# Fitting a minibinder to a bacterial glutaredoxin

The target, a bacterial glutaredoxin: MSNLYSKETYHLVLYSNPNCPYCQKVLHYLQKEGKSLPIKNTQDKKNKENLIKIGGKSQVPCLIINGEPLYESSQILEWLKTHKNAY

The starting minibinder, 93 residues long: NLREALRDAAYKYDENDALFFASQPMRMINQNKDYEDEYDYRDSWRGWVDFLIEIAEELRDSRIVRRYLRRVVRKLREKGRERLARRLERALQ

In silico complex, binder last:
Amino acid sequence: MSNLYSKETYHLVLYSNPNCPYCQKVLHYLQKEGKSLPIKNTQDKKNKENLIKIGGKSQVPCLIINGEPLYESSQILEWLKTHKNAY
Amino acid sequence: NLREALRDAAYKYDENDALFFASQPMRMINQNKDYEDEYDYRDSWRGWVDFLIEIAEELRDSRIVRRYLRRVVRKLREKGRERLARRLERALQ
């Protein structure tokens, strides 16, 4: 049941590369929890260029939260675990 | 020690997680050999070995995980990555 009374609204995009093991940590967490969010694959040149514009570097995984980059898989996982109703 | 407990809970892998991760390197590389993410990893094999060592250390007592990771060591040797194979093999001893 969606939480219709929650007002936690975030615009989320995960930039990832499936060949990156730390990206796979984040992707596996999402799959295991039955969760999803928009994902941009940085093997696509346009997505890679957009990540550089937003975050200043092409490092993945990167979770964009309302336009702000969050790097490092451990920090991304901690954010996702503490904001489960945002996605 | 509360901080350690929270960290451990956040990053624990079970045996199924470990087998899933151990199976990924060959599938991922075979599907997309045209891309290297040099700004994330200069060598995707090294990145995967580093991650699998983390798993091997967390699940040291799992015979199934250790057996599967030895298959990864053999694959690394088949690909000529002897230094990486030895690094992972050392973690399994």

The target site includes a loop running through Pro18, Asn19, Cys20 and Pro21, then a helix bearing Tyr22, Gln24, Lys25, His28 and Lys32. Loop residues Gln43 and Ser58 and helical residues Lys48, Leu77, Glu78 and Lys81 complete it.

Every structure and binding change here is a computational prediction, not an observation. Each round makes one or two swaps in the best binder so far, the incumbent, and we keep them only if the variant ranks higher.

## The binder's helices and connecting loop

Q: In round 1, how does p.Asp17Glu/p.Glu54Gln stack up against the starting design?

A: Behind it in predicted binding. The acid in the binder's second helix grows longer, and one in its third becomes a neutral amide. Neither design can be placed reliably on the target, so contacts offer no explanation.

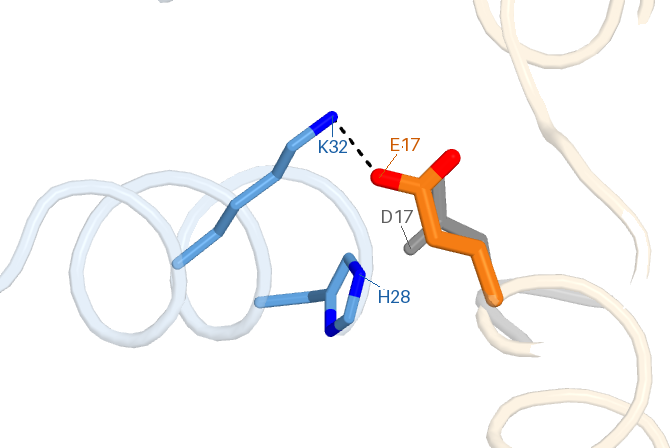
The p.Asp17Glu swap with target His28 and Lys32, showing the old side chain in gray, the new in orange and target residues in blue. Dashes in these pictures mark polar contacts in a single prediction; the description keeps to bonds found in a majority of the models.

Q: Which way does p.Asp17Asn/p.Asp37Pro shift affinity in round 2?

A: Downward, the model predicts. Two negative charges go, and proline restricts the backbone of a binder loop. With the docking still uncertain, we cannot say which matters.

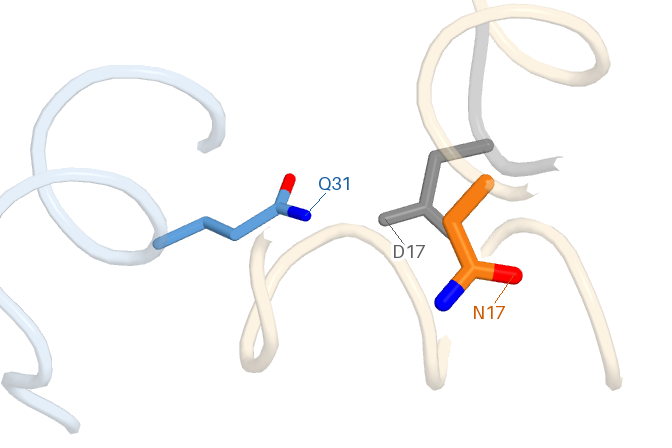
The p.Asp17Asn swap with target Gln31, the old binder overlaid on the new pose.

Q: How does p.Ser44Ala/p.Phe51Ile alter the interaction in round 3?

A: The modelled interaction is enhanced, and both swaps carry forward. A credible pose emerges: on the binder's third helix, Ala44 grazes target Pro21, while Ile51 rests against target Pro21 and Lys25. Compact nonpolar side chains plausibly suit the proline ring and the lysine's hydrocarbon stem, but we cannot divide the credit between the swaps.

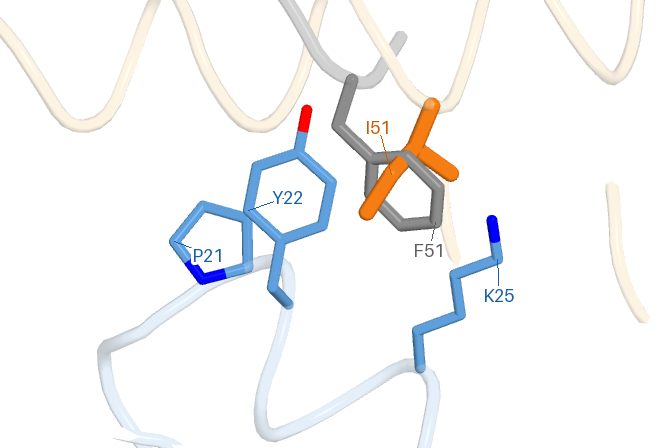
The p.Phe51Ile swap with target Pro21, Tyr22 and Lys25.

Q: What's the likely effect of p.Met28Arg in round 4?

A: A predicted gain in binding, so Arg28 joins the incumbent. The methionine, in the binder's second helix, has no lasting partner. Arginine lies against target Asn19 and hydrogen bonds to it, suggesting that a long hydrogen-bond donor suits this polar loop.

The pose also moves. The backbone of binder Ala10 now bonds to target Lys81 and binder Ile51 meets target Tyr22, while binder Lys12 gives up its backbone hydrogen bond to target Lys32.

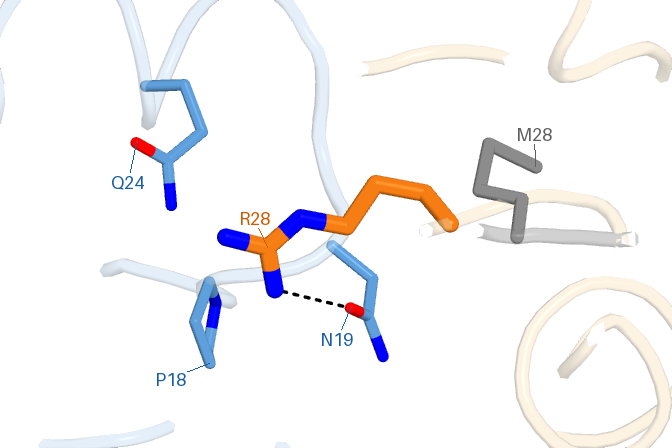
The p.Met28Arg swap with target Pro18, Asn19 and Gln24.

Q: Suppose round 5 introduces p.Ala10Ser/p.Gly47Phe. What happens to binding?

A: It is expected to weaken. Binder residue 10, in the first helix, loses its backbone hydrogen bond to target Lys81 and only brushes that lysine and target Ser74. In the third helix, phenylalanine presses on target Pro21 and Tyr22, which glycine hardly reaches. The lost bond or crowding could be responsible.

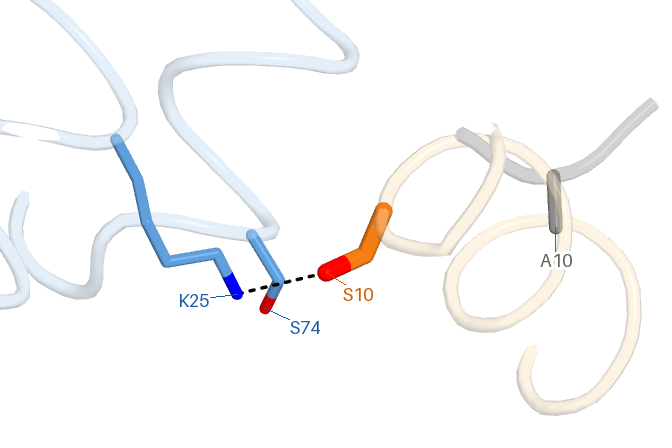
The p.Ala10Ser swap with target Lys25 and Ser74, the old binder overlaid on the new pose.

Q: Would p.Asp40Glu, in round 6, count as an affinity-maturing change?

A: No, it erodes predicted affinity. The aspartate in this binder loop skims target Gln59, whereas glutamate finds no consistent partner. Charge is conserved, so length may matter, though so faint a contact explains little.

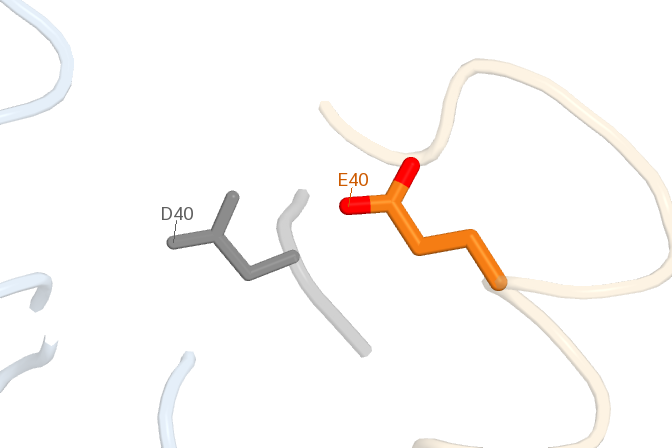
The p.Asp40Glu swap, the old binder overlaid on the new pose, with no target residue near enough to draw.

Q: In round 7, how does p.Gly47Ala/p.Ile51Phe compare with the incumbent?

A: Far behind it in computed binding. Binder Ala47 settles on target Pro21, and Phe51 reaches target Lys25 as well as the Pro21 and Tyr22 that isoleucine touches. Yet binder Glu54 loses its salt bridge to Lys25, and binder Tyr11 leaves target Tyr29. Extra bulk on the third helix may buy local contact at the expense of the wider fit.

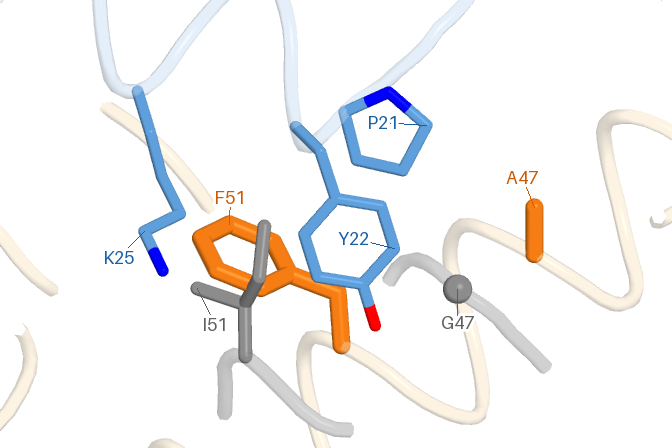
The p.Gly47Ala/p.Ile51Phe swaps with target Pro21, Tyr22 and Lys25.

## The second helix and its surroundings

Q: Which way does p.Phe20Val/p.Arg28Gln move affinity in round 8?

A: Sharply downward, by prediction. In the incumbent, Phe20 leans on target His28 and Arg28 bonds to target Asn19; the variant has no dependable pose. Both replacements are shorter and may fall short of those partners, but their effects cannot be separated.

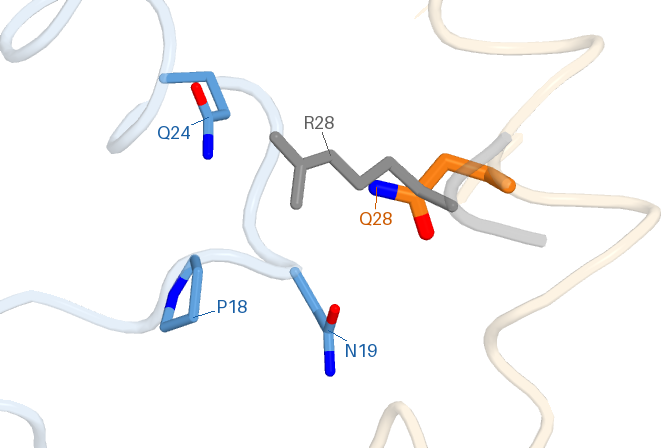
The p.Arg28Gln swap with target Pro18, Asn19 and Gln24.

Q: What does p.Phe21Glu/p.Tyr39Ser do to the interaction in round 9?

A: It is greatly diminished in the model, which no longer docks the binder with confidence. The incumbent's Phe21 covers target Gln24, Lys25 and His28, while its loop residue Tyr39 has no stable contact. Replacing a well-packed ring with a charge is the likelier cause, though unproven.

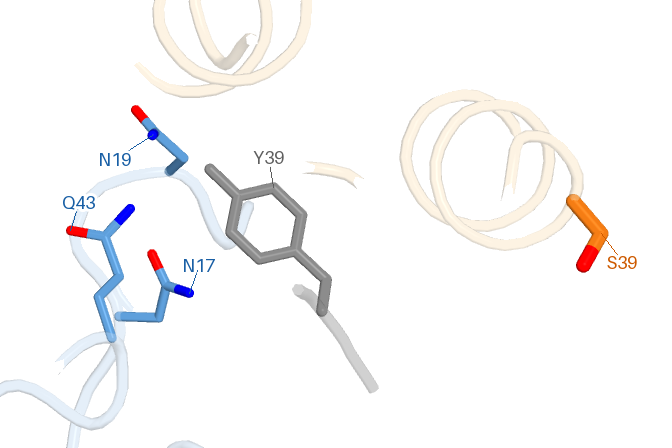
The p.Tyr39Ser swap with target Asn17, Asn19 and Gln43, the variant overlaid on the earlier pose.

Q: What should we expect from p.Asp34Asn/p.Tyr41Phe in round 10?

A: No real change in predicted binding, so the incumbent stays. Binder loop position 34 has no regular partner as either acid or amide. Without its hydroxyl, binder residue 41 loses only glancing contact with target Cys20, Pro21 and Tyr22, which may be why so little happens.

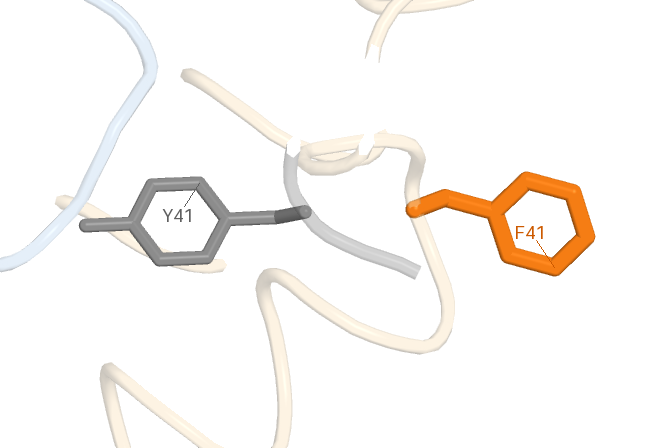
The p.Tyr41Phe swap, the old binder overlaid on the new pose, with no target residue in drawing range.

Q: Suppose round 11 brings in p.Asp17Gly/p.Asp50Leu. How does binding respond?

A: It is predicted to weaken severely, and the pose becomes uncertain. The incumbent's Asp17 hydrogen bonds to target His28 and forms a salt bridge with target Lys32. A glycine has no side chain for either job and can also loosen a helix. Binder Asp50 only brushes target Tyr22, but its loss may contribute too.

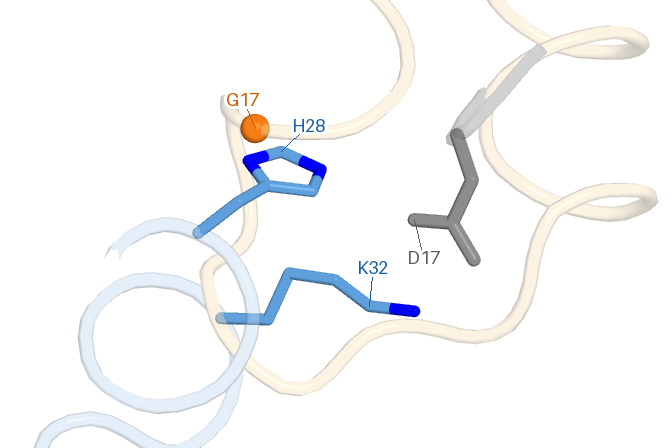
The p.Asp17Gly swap with target His28 and Lys32, the variant overlaid on the earlier pose.

Q: Does p.Ala9Ile/p.Arg28Phe mature affinity in round 12?

A: No, computed affinity falls. Binder residue 9 keeps its backbone hydrogen bond to target Lys81. Binder Phe28 still lies against target Asn19 but cannot supply arginine's hydrogen bond, suggesting that touching this amide is not enough. A cost from isoleucine remains possible.

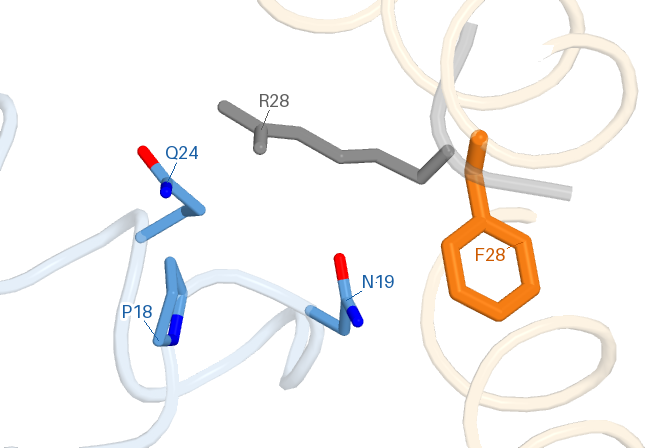
The p.Arg28Phe swap with target Pro18, Asn19 and Gln24.

Q: Where does round 13's p.Asp17Tyr/p.Phe21Gln stand against the incumbent?

A: Far behind in predicted binding, with no trustworthy pose. Tyrosine removes the charge that pairs with target Lys32, and glutamine removes the ring lying across target Gln24, Lys25 and His28. The swaps sit one helical turn apart and probably disrupt the same patch.

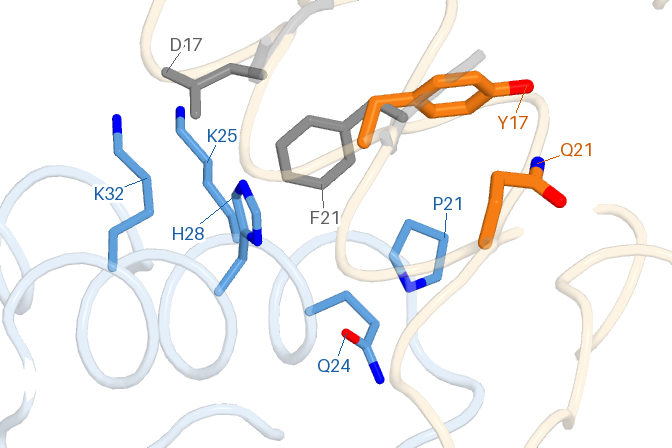
The p.Asp17Tyr/p.Phe21Gln swaps with target Pro21, Gln24, Lys25, His28 and Lys32, the variant overlaid on the earlier pose.

## Around the first and third helices

Q: In which direction does p.Ala44Met take affinity in round 14?

A: Downward, according to the model. At this third-helix position, alanine and methionine both just graze target Pro21. The longer side chain gains nothing, but the contacts do not explain the loss.

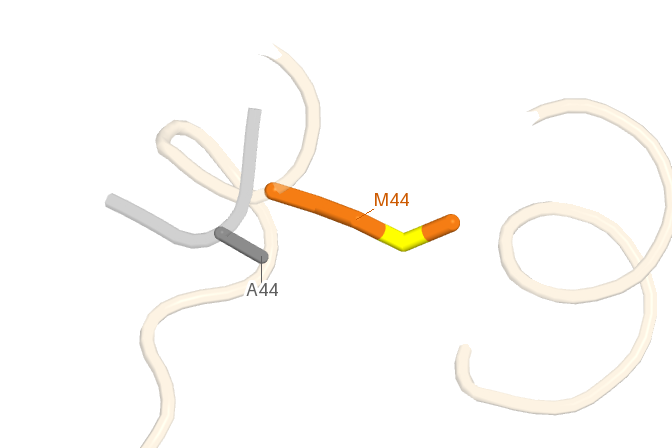
The p.Ala44Met swap, with no target residue close enough to show.

Q: How does p.Ala9Phe/p.Phe21Thr change the interaction in round 15?

A: The predicted interaction is much diminished, and the binder's placement becomes unreliable. The incumbent's Ala9 bonds to target Lys81 through its backbone, while Phe21 uses its ring against target Gln24, Lys25 and His28. Threonine is probably too small to substitute. Still, each swap of Phe21 has had a companion, so its importance is an inference.

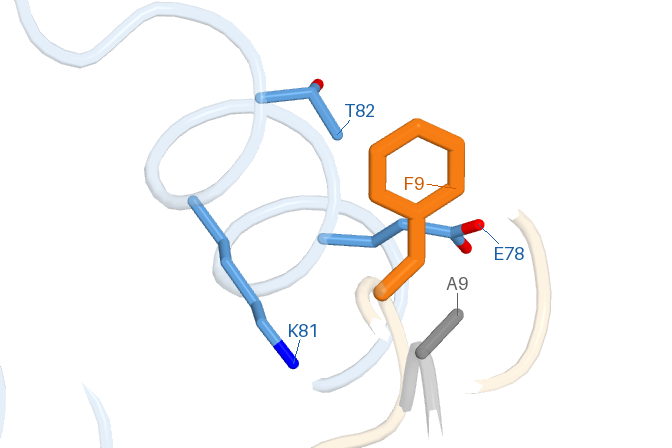
The p.Ala9Phe swap with target Glu78, Lys81 and Thr82, the variant overlaid on the earlier pose.

Q: What's the likely effect of p.Asp50Lys in round 16?

A: A large loss in predicted binding. Either side chain only skims target Tyr22, yet binder Ala9 and Ala10 lose their backbone bonds to target Lys81, and binder Ile51 parts from Tyr22. Giving up a negative charge for a positive one near a lysine-rich site may unsettle the whole fit. Round 11, which also removes this acid, is consistent with that reading.

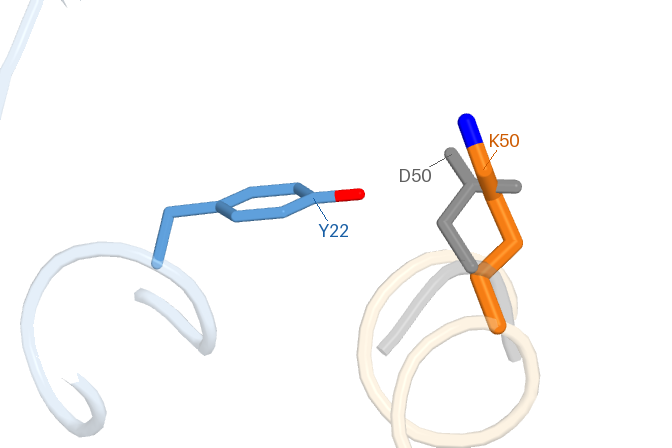
The p.Asp50Lys swap with target Tyr22.

## Around the target's Asn19 loop

Q: Suppose p.Tyr35Ile goes into the binder in round 17. What happens?

A: Binding is expected to weaken. This loop tyrosine rests on target Asn19 and hydrogen bonds to its backbone; isoleucine, shorter and nonpolar, scarcely reaches it. Binder Ala44 sits more snugly on target Pro21, but the binder loses hydrogen bonds from Ala9 to target Lys81 and from Tyr13 to target Lys25, plus Ile51's packing against target Tyr22. The tyrosine may help hold the binder's orientation.

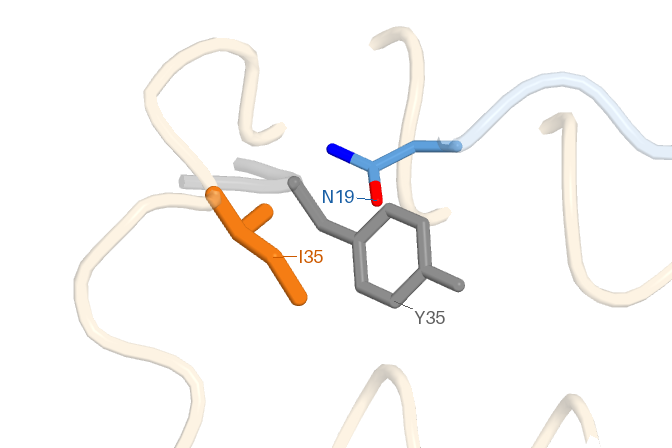
The p.Tyr35Ile swap with target Asn19, the old binder overlaid on the new pose.

Q: Is round 18's p.Asn16Glu/p.Lys33Tyr an affinity-maturing change?

A: Yes, predicted affinity rises, and both swaps are kept. Neither old residue engages the target consistently. Now binder Glu16, in the second helix, lightly touches the oppositely charged target Lys32, and binder Tyr33 reaches from its loop to lie against target Asn19 and hydrogen bond to it. Binder Glu38 also gains a hydrogen bond to target Gln43. Either swap, or both, could account for the gain.

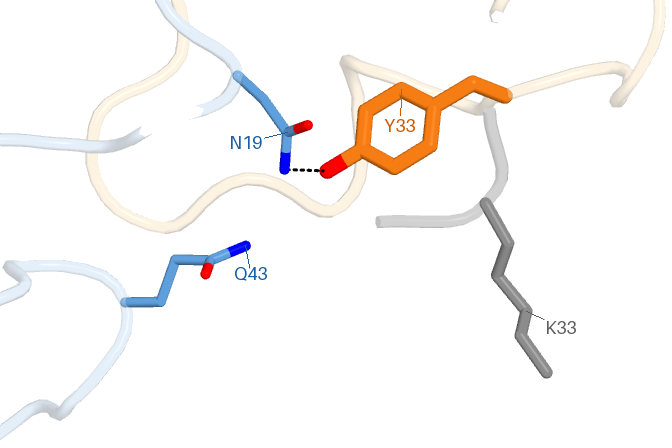
The p.Lys33Tyr swap with target Asn19 and Gln43, the old binder overlaid on the new pose.

Q: In round 19, how does p.Arg7Tyr/p.Arg28Gln stack up against the new incumbent?

A: Behind it in modelled binding. Binder position 7, in the first helix, has no settled contact either way. Binder Arg28 hydrogen bonds to target Asn19 and the backbone of target Pro18, while glutamine holds neither, perhaps for lack of reach. The pose shifts: binder Tyr39 meets target Tyr22, but binder Glu38 loses target Gln43 and nears the like charge of target Glu72.

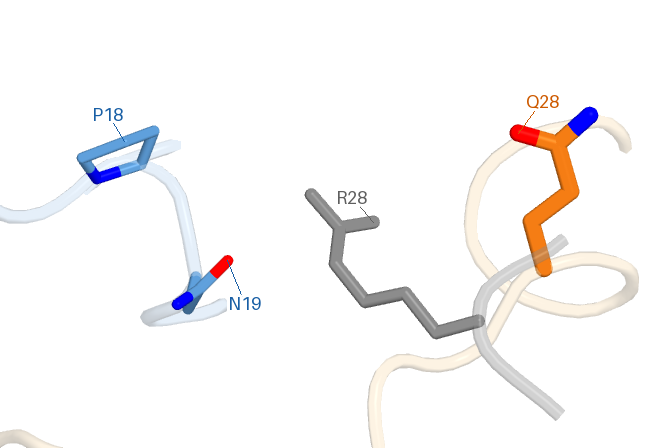
The p.Arg28Gln swap with target Pro18 and Asn19.

## The whole interface

The best design comes from round 18. It carries p.Asn16Glu/p.Met28Arg/p.Lys33Tyr/p.Ser44Ala/p.Phe51Ile, has a confidently modelled interface, and ranks far above the start in predicted binding.

Its sequence: NLREALRDAAYKYDEEDALFFASQPMRRINQNYDYEDEYDYRDAWRGWVDILIEIAEELRDSRIVRRYLRRVVRKLREKGRERLARRLERALQ

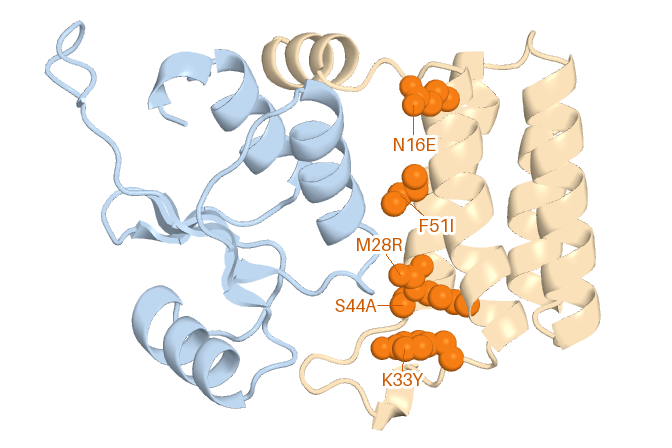
The final complex, with the target pale blue, the binder pale orange and side chains that differ from the start as orange spheres.

So what does this glutaredoxin want from a binder? Around target Asn19, the predictions favor long side chains that both pack and hydrogen bond: binder Arg28, Tyr33 and Tyr35, with single swaps supporting Arg28 and Tyr35. Nearby, binder Glu38 and Asp40 hydrogen bond to target Gln43 and Ser58 respectively, and position 40 prefers the shorter acid.

Along the target helix from Gln24 to Lys32, they favor aromatic rings bordered by acids. Binder Phe20 and Phe21 supply the packing, Asp14 and Asp17 pair with target Lys32, and Glu54 and Tyr13 engage target Lys25. Farther out, binder Tyr11 rests on target Leu77.

Over target Pro21, they favor a nonpolar face of limited bulk, with binder Ala44, Gly47 and Ile51 around Trp48. The predictions argue against enlarging those three, removing the rings or the Asp17 acid from the second helix, or giving up hydrogen bonds to target Asn19. They also favor keeping binder Asp50 over a lysine, however little of the target it touches.